# Mutations in a minibinder against 7,8-dihydroneopterin aldolase

Target, 7,8-dihydroneopterin aldolase from Lentisphaerota: MTDLATTSQPLEWDSITLAGLRCSAHIGCKPEERRLPQALLLTITIYLDTRPAANSDDLAQTVNYSHLSKAVIELVSQSQCQLIETLAAQVAEKCLTDYPPCQAVRVQINKPAGLPNAEGAILSIFRQRTTGKS

Starting binder, 92 residues: SDGEDGVDESLYDEYLRRAKEQMPDISEDTFERLYQYARRARREARRRGERTMEAVFPQLNAIADEKGLSSRDFVRAQTILRVIQLVIEENQ

Predicted structure:
Amino acid sequence: MTDLATTSQPLEWDSITLAGLRCSAHIGCKPEERRLPQALLLTITIYLDTRPAANSDDLAQTVNYSHLSKAVIELVSQSQCQLIETLAAQVAEKCLTDYPPCQAVRVQINKPAGLPNAEGAILSIFRQRTTGKS
Amino acid sequence: SDGEDGVDESLYDEYLRRAKEQMPDISEDTFERLYQYARRARREARRRGERTMEAVFPQLNAIADEKGLSSRDFVRAQTILRVIQLVIEENQ
């Protein structure tokens, strides 16, 4: 029996996750909703090849996640977005633009919701550098 | 009355009611506990001469670290801070 699924590749990237980053954001569709800040919880997963850093023991070869967390907190605090989708996209673009080792990123925003029997809703987006561009 | 934290305790039922509008599943016991943390955060900010919600957020964050609050409870406490602030503003 030939397993044709063997042509699919497993995930090739290692990852670093900033889990549950506590952010303060001015967000919402209405100006009155945006006037007072709201807590958002962001989980950011950076996908990269960690072998260069492991081989060199050099911080310059990886994503400095302390620097990233501070940059994200600041970006989010300055936001006046209506939609968490817009905010998440801005955070993802920041990761890809300012952190060259980052090849892809998943940004999750936990927006607490009044859903019965649930802890809330989580938006998850995935963005990556354009591969195959040559 | 407007204590050290600027919170009028006589409006407790209003704070609870409005918090449940945003967090329907919150129990009164959980609300009371997080409400006291929200008040402590406001008190700490005011002791430093700060009354803005932006200044209260770091104080609540410090309490969350100290008490080991879950991420869910941290967000709920911040929601309670917002409710308190909205009610204060509506009574001015």

The site on the target comprises strand residues Gly20, Arg22, Cys23, Ser24, Gln38, Ala39 and Leu41, loop residues His26, Leu36, Pro37, Pro112 and Glu119, and the helical Arg35. The binder faces it with helix 3 (interface positions 53 to 65) and helix 4 (71 to 89). All structures and binding effects described here are computed, and however plausible, none has been measured. Each round mutates the running best, initially the starting binder.

## M53E

After M53E, predicted affinity for the target is about the same. Met53 lies against target Pro37, and glutamate keeps that contact while also reaching Leu36, so a charged side chain seems tolerable here. Met53 stays.

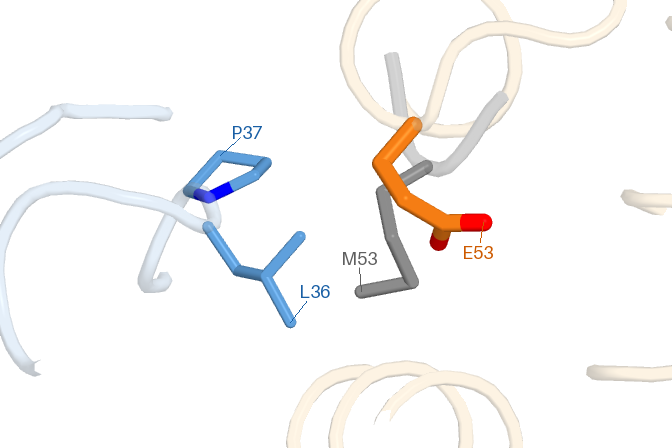
M53E beside target Leu36 and Pro37, with the old side chain gray, the new one orange and target residues blue. Dashes in these pictures mark polar contacts in a single prediction; the discussion ignores those that don't recur across predictions.

## N61Y

In the model, N61Y appears to compromise binding severely. Asn61 rests against target Arg22 and hydrogen-bonds to it, whereas the tyrosine variant cannot be placed reliably on the target. The ring may be too bulky for this spot, and Asn61 is kept.

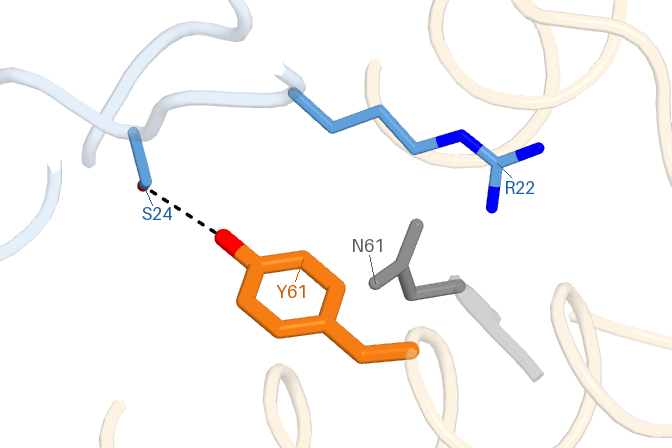
N61Y with target Arg22 and Ser24.

## F57L + R82P

Should F57L + R82P be made, recognition of the target is expected to deteriorate sharply. Phe57 covers target Cys23 and Ser24, while Arg82 hydrogen-bonds to the Leu36 backbone and touches Gln38. No dependable complex emerges for the variant. Proline could disrupt helix 4, though the smaller leucine may share the blame. Both are discarded.

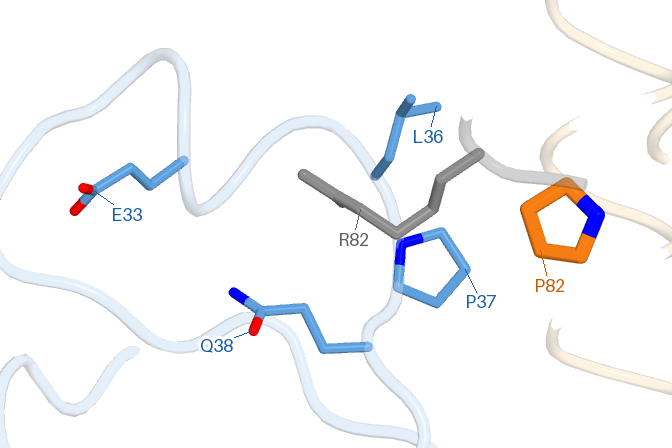
R82P with target Glu33, Leu36, Pro37 and Gln38.

## S71N + L86Y

Predicted affinity following S71N + L86Y, with the running best as reference, increases. Asn71 keeps serine's contact with target Leu41, and its longer amide side chain adds hydrogen bonds to Arg22 and the Gly20 backbone. Tyr86 still lies on target Leu36 and also bonds to the Glu32 backbone. Either could account for the gain, and both are carried forward.

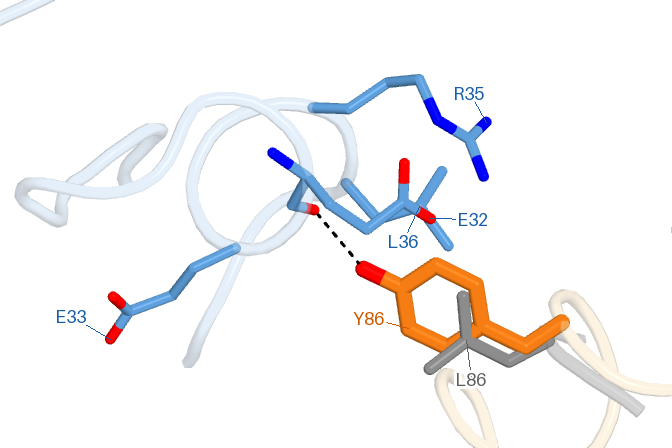
L86Y with target Glu32, Glu33, Arg35 and Leu36.

## N61S

The N61S variant's modelled binding outperforms the running best. Serine preserves the hydrogen bond to target Arg22 and adds another through its own backbone, perhaps because a smaller side chain leaves the arginine more room. The gain comes even though binder Asn71 loses its hydrogen bonds. Ser61 joins the running best.

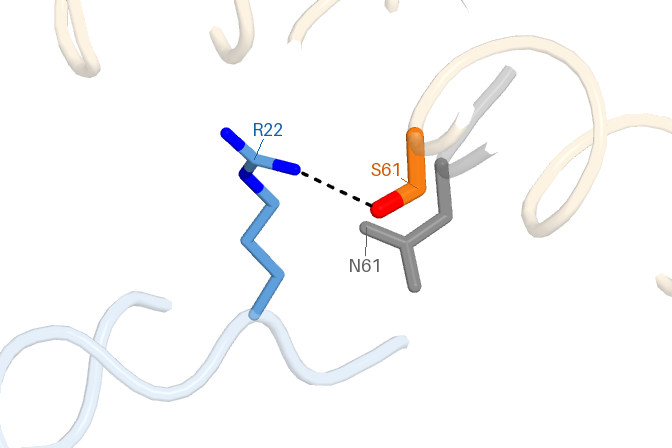
N61S beside target Arg22.

## F74E + E89L

After F74E + E89L, predicted affinity is far lower. Phe74 sits against target Arg22 and Ala39, and Glu89 forms a salt bridge with Arg35; the variant has no credible bound arrangement. Putting a charge in place of a packed ring and removing a charge pair could each be costly. Neither mutation is kept.

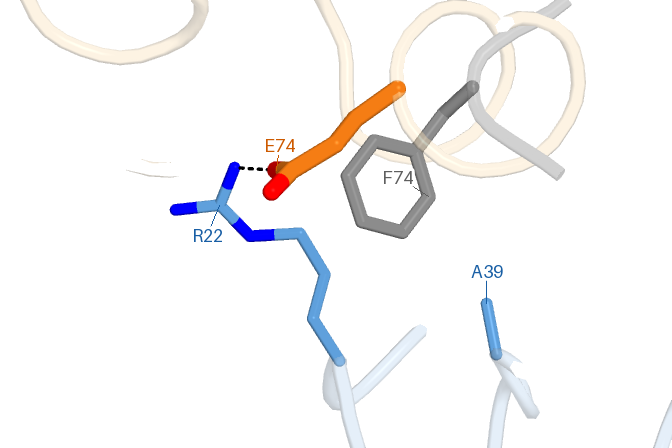
F74E with target Arg22 and Ala39.

## D65G

D65G appears, in the model, to compromise binding. Asp65 forms a salt bridge with target Arg22, which glycine only grazes. The lost charge pair is the likely cause, and glycine may also loosen helix 3. Asp65 remains.

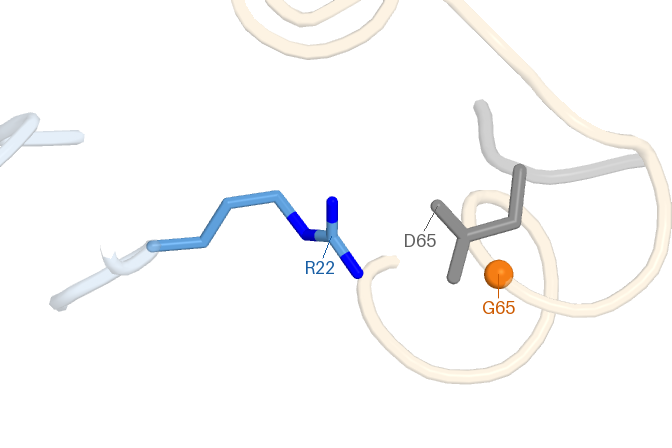
D65G beside target Arg22.

## E54A + Y86H

Should E54A + Y86H be made, recognition is expected to deteriorate. Alanine cannot reproduce the hydrogen bond from Glu54 to target His26. His86 stays on target Leu36 but trades tyrosine's contacts with Glu32 for a hydrogen bond to Arg35. The two effects cannot be separated, and the pair is dropped.

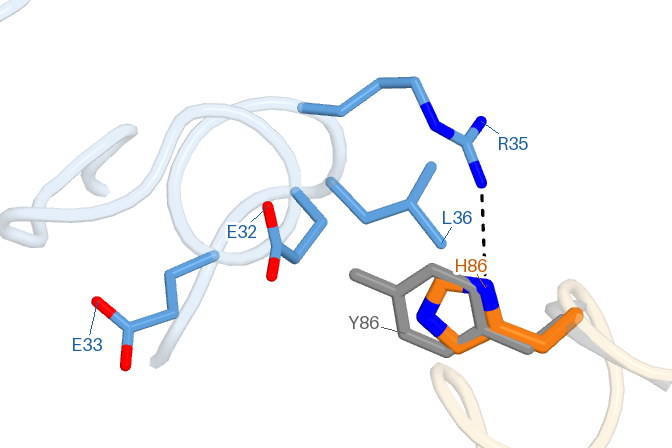
Y86H with target Glu32, Glu33, Arg35 and Leu36.

## E54R + N71H

Computed affinity following E54R + N71H decreases relative to the running best. Arg54 loses the bond to target His26 and merely brushes Ser77. His71 keeps the contact with target Leu41 and adds one with Gly20. A second decline on replacing Glu54 suggests that its bond matters, although it is never changed alone. Both mutations are set aside.

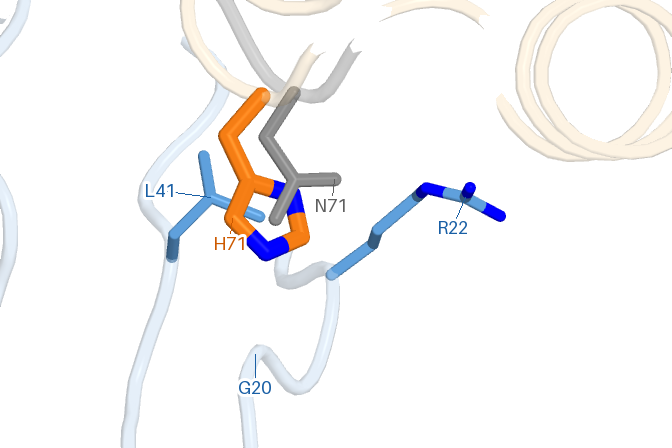
N71H with target Gly20, Arg22 and Leu41.

## F74Y

The F74Y variant's predicted binding underperforms the running best by a wide margin. The ring stays on target Arg22 but shifts from Ala39 to Leu41, while binder Phe57 loses contact with Arg22, Cys23 and Ala39. The added hydroxyl apparently finds no partner and disturbs the packing of both rings. Phe74 is retained.

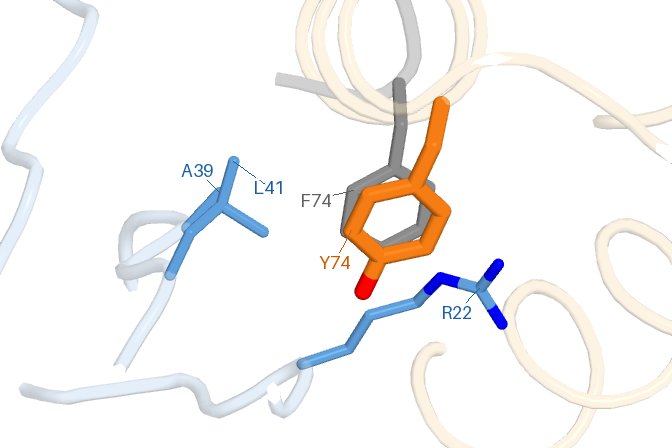
F74Y with target Arg22, Ala39 and Leu41.

## D25R + S61V

After D25R + S61V, modelled affinity is essentially the same. Binder position 25, in a loop, makes no lasting target contact with either residue. Val61 gives up serine's hydrogen bonds to target Arg22, but binder Asn71 and the Leu69 backbone now bond to that arginine, which may compensate. The running best is unchanged.

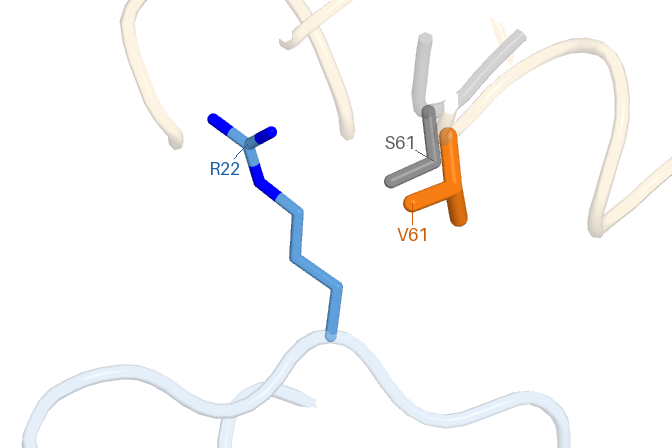
S61V beside target Arg22.

## Q78W + Y86E

Q78W + Y86E appears to boost predicted binding. Trp78 keeps glutamine's hydrogen bond to the target Pro37 backbone and its contacts with Gln38 and Ala39, and the broad indole also packs against Pro37. Glu86 loses the bond to target Glu32 and only skims Arg35 and Leu36, while binder Asn71 regains its hydrogen bonds. The contacts point toward tryptophan as the source of the gain, without isolating it. Both mutations are adopted.

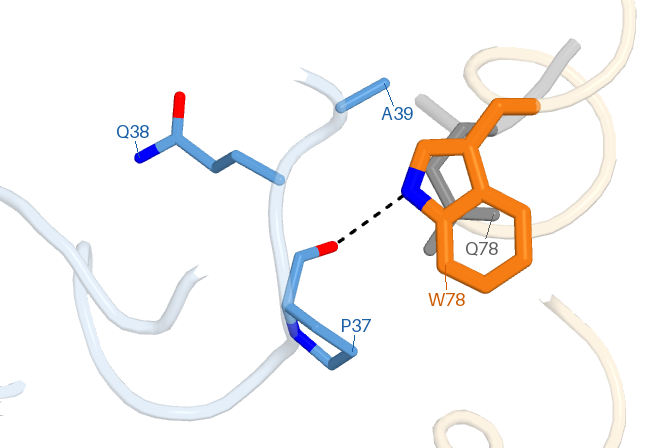
Q78W with target Pro37, Gln38 and Ala39.

## F57Y + E89N

Should F57Y + E89N be made, recognition is predicted to deteriorate greatly. Tyr57 gains hydrogen bonds to the backbone of target Arg22 and Cys23 but loses contact with Ala39. Neutral Asn89 cannot sustain the salt bridge with target Arg35. The new bonds evidently do not offset the combined cost, and neither mutation is kept.

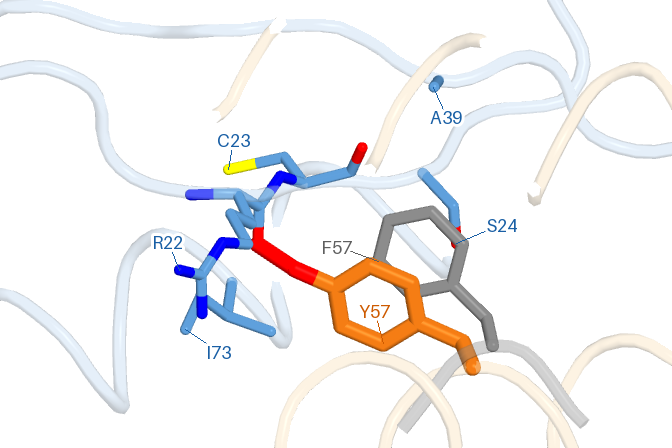
F57Y with target Arg22, Cys23, Ser24, Ala39 and Ile73.

## N71L + W78V

Against the running best, computed affinity following N71L + W78V decreases steeply. Leu71 touches target Gly20 and Leu41 but has no polar group to bond with Gly20 or Arg22. Val78 reaches only Ala39, giving up Pro37 and Gln38. Both sets of losses probably contribute, and the pair is rejected.

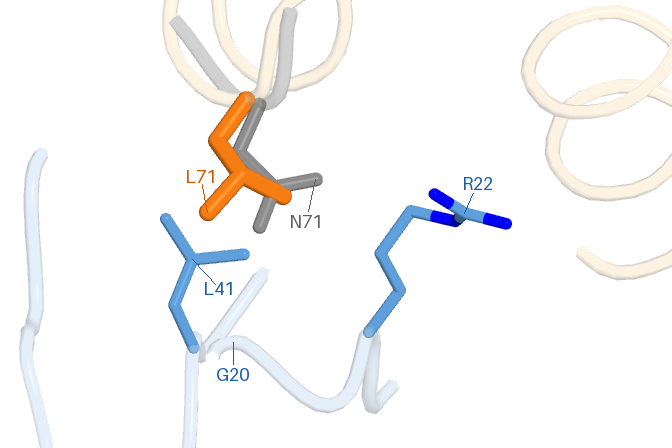
N71L with target Gly20, Arg22 and Leu41.

## F57L

The F57L variant's modelled binding underperforms the running best. Leucine holds on to target Arg22 and Cys23 but misses Ser24 and Ala39, suggesting that this surface needs the breadth of a ring. The decline is milder than with F57L + R82P, hinting that proline added to that loss, although the surrounding sequence differs. Phe57 stays.

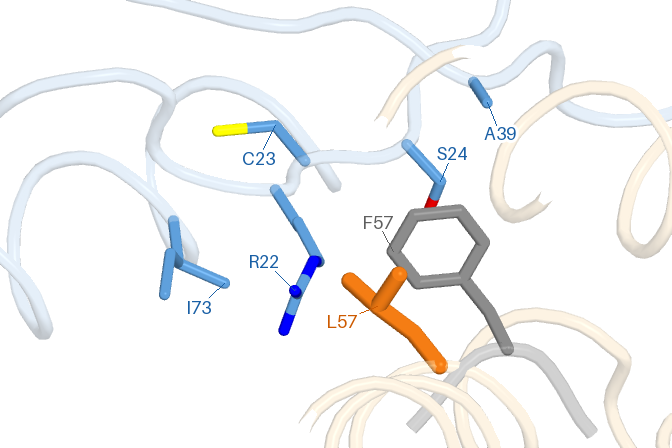
F57L with target Arg22, Cys23, Ser24, Ala39 and Ile73.

## W78S + E89I

After W78S + E89I, predicted affinity is lower. Ser78 scarcely reaches target Ala39 and leaves the rest of tryptophan's footprint uncovered. Ile89 exchanges the salt bridge with target Arg35 for nonpolar contact with Leu36. Either change could explain the decline, and neither is carried forward.

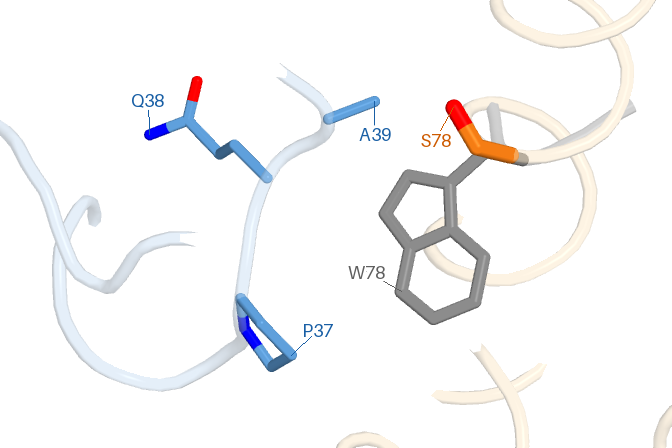
W78S with target Pro37, Gln38 and Ala39.

## The final design

The best design overall carries N61S + S71N + Q78W + L86E relative to the start. It is predicted to bind far better, with a confidently modelled interface.

Final binder: SDGEDGVDESLYDEYLRRAKEQMPDISEDTFERLYQYARRARREARRRGERTMEAVFPQLSAIADEKGLSNRDFVRAWTILRVIQEVIEENQ

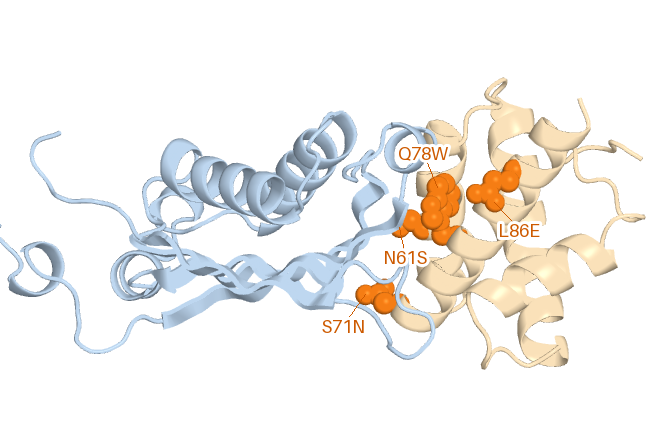
The final complex, with the target pale blue, the binder pale orange and side chains that differ from the start as orange spheres.

## What the target asks of a binder

The predictions favor surrounding target Arg22 with complementary binder side chains: an acid at 65, phenylalanines at 57 and 74, and a small residue, preferably serine, at 61. They also favor Asn71 near target Gly20 and Arg22, and a large aromatic at 78 across Pro37, Gln38 and Ala39, though both were tested only in paired mutations.

With the same caveat, they favor keeping binder Glu54 opposite target His26, Arg82 against the Leu36 and Pro37 backbone, and Glu89 paired with Arg35. Binder positions 53 and 86 appear more tolerant.

The predictions disfavor tyrosine at 61 or 74, leucine at 57 and glycine at 65, and probably proline within helix 4 or a small residue at 78. Extra hydrogen bonds alone do not assure a predicted gain; the favored designs add them while keeping the aromatic packing and both salt bridges.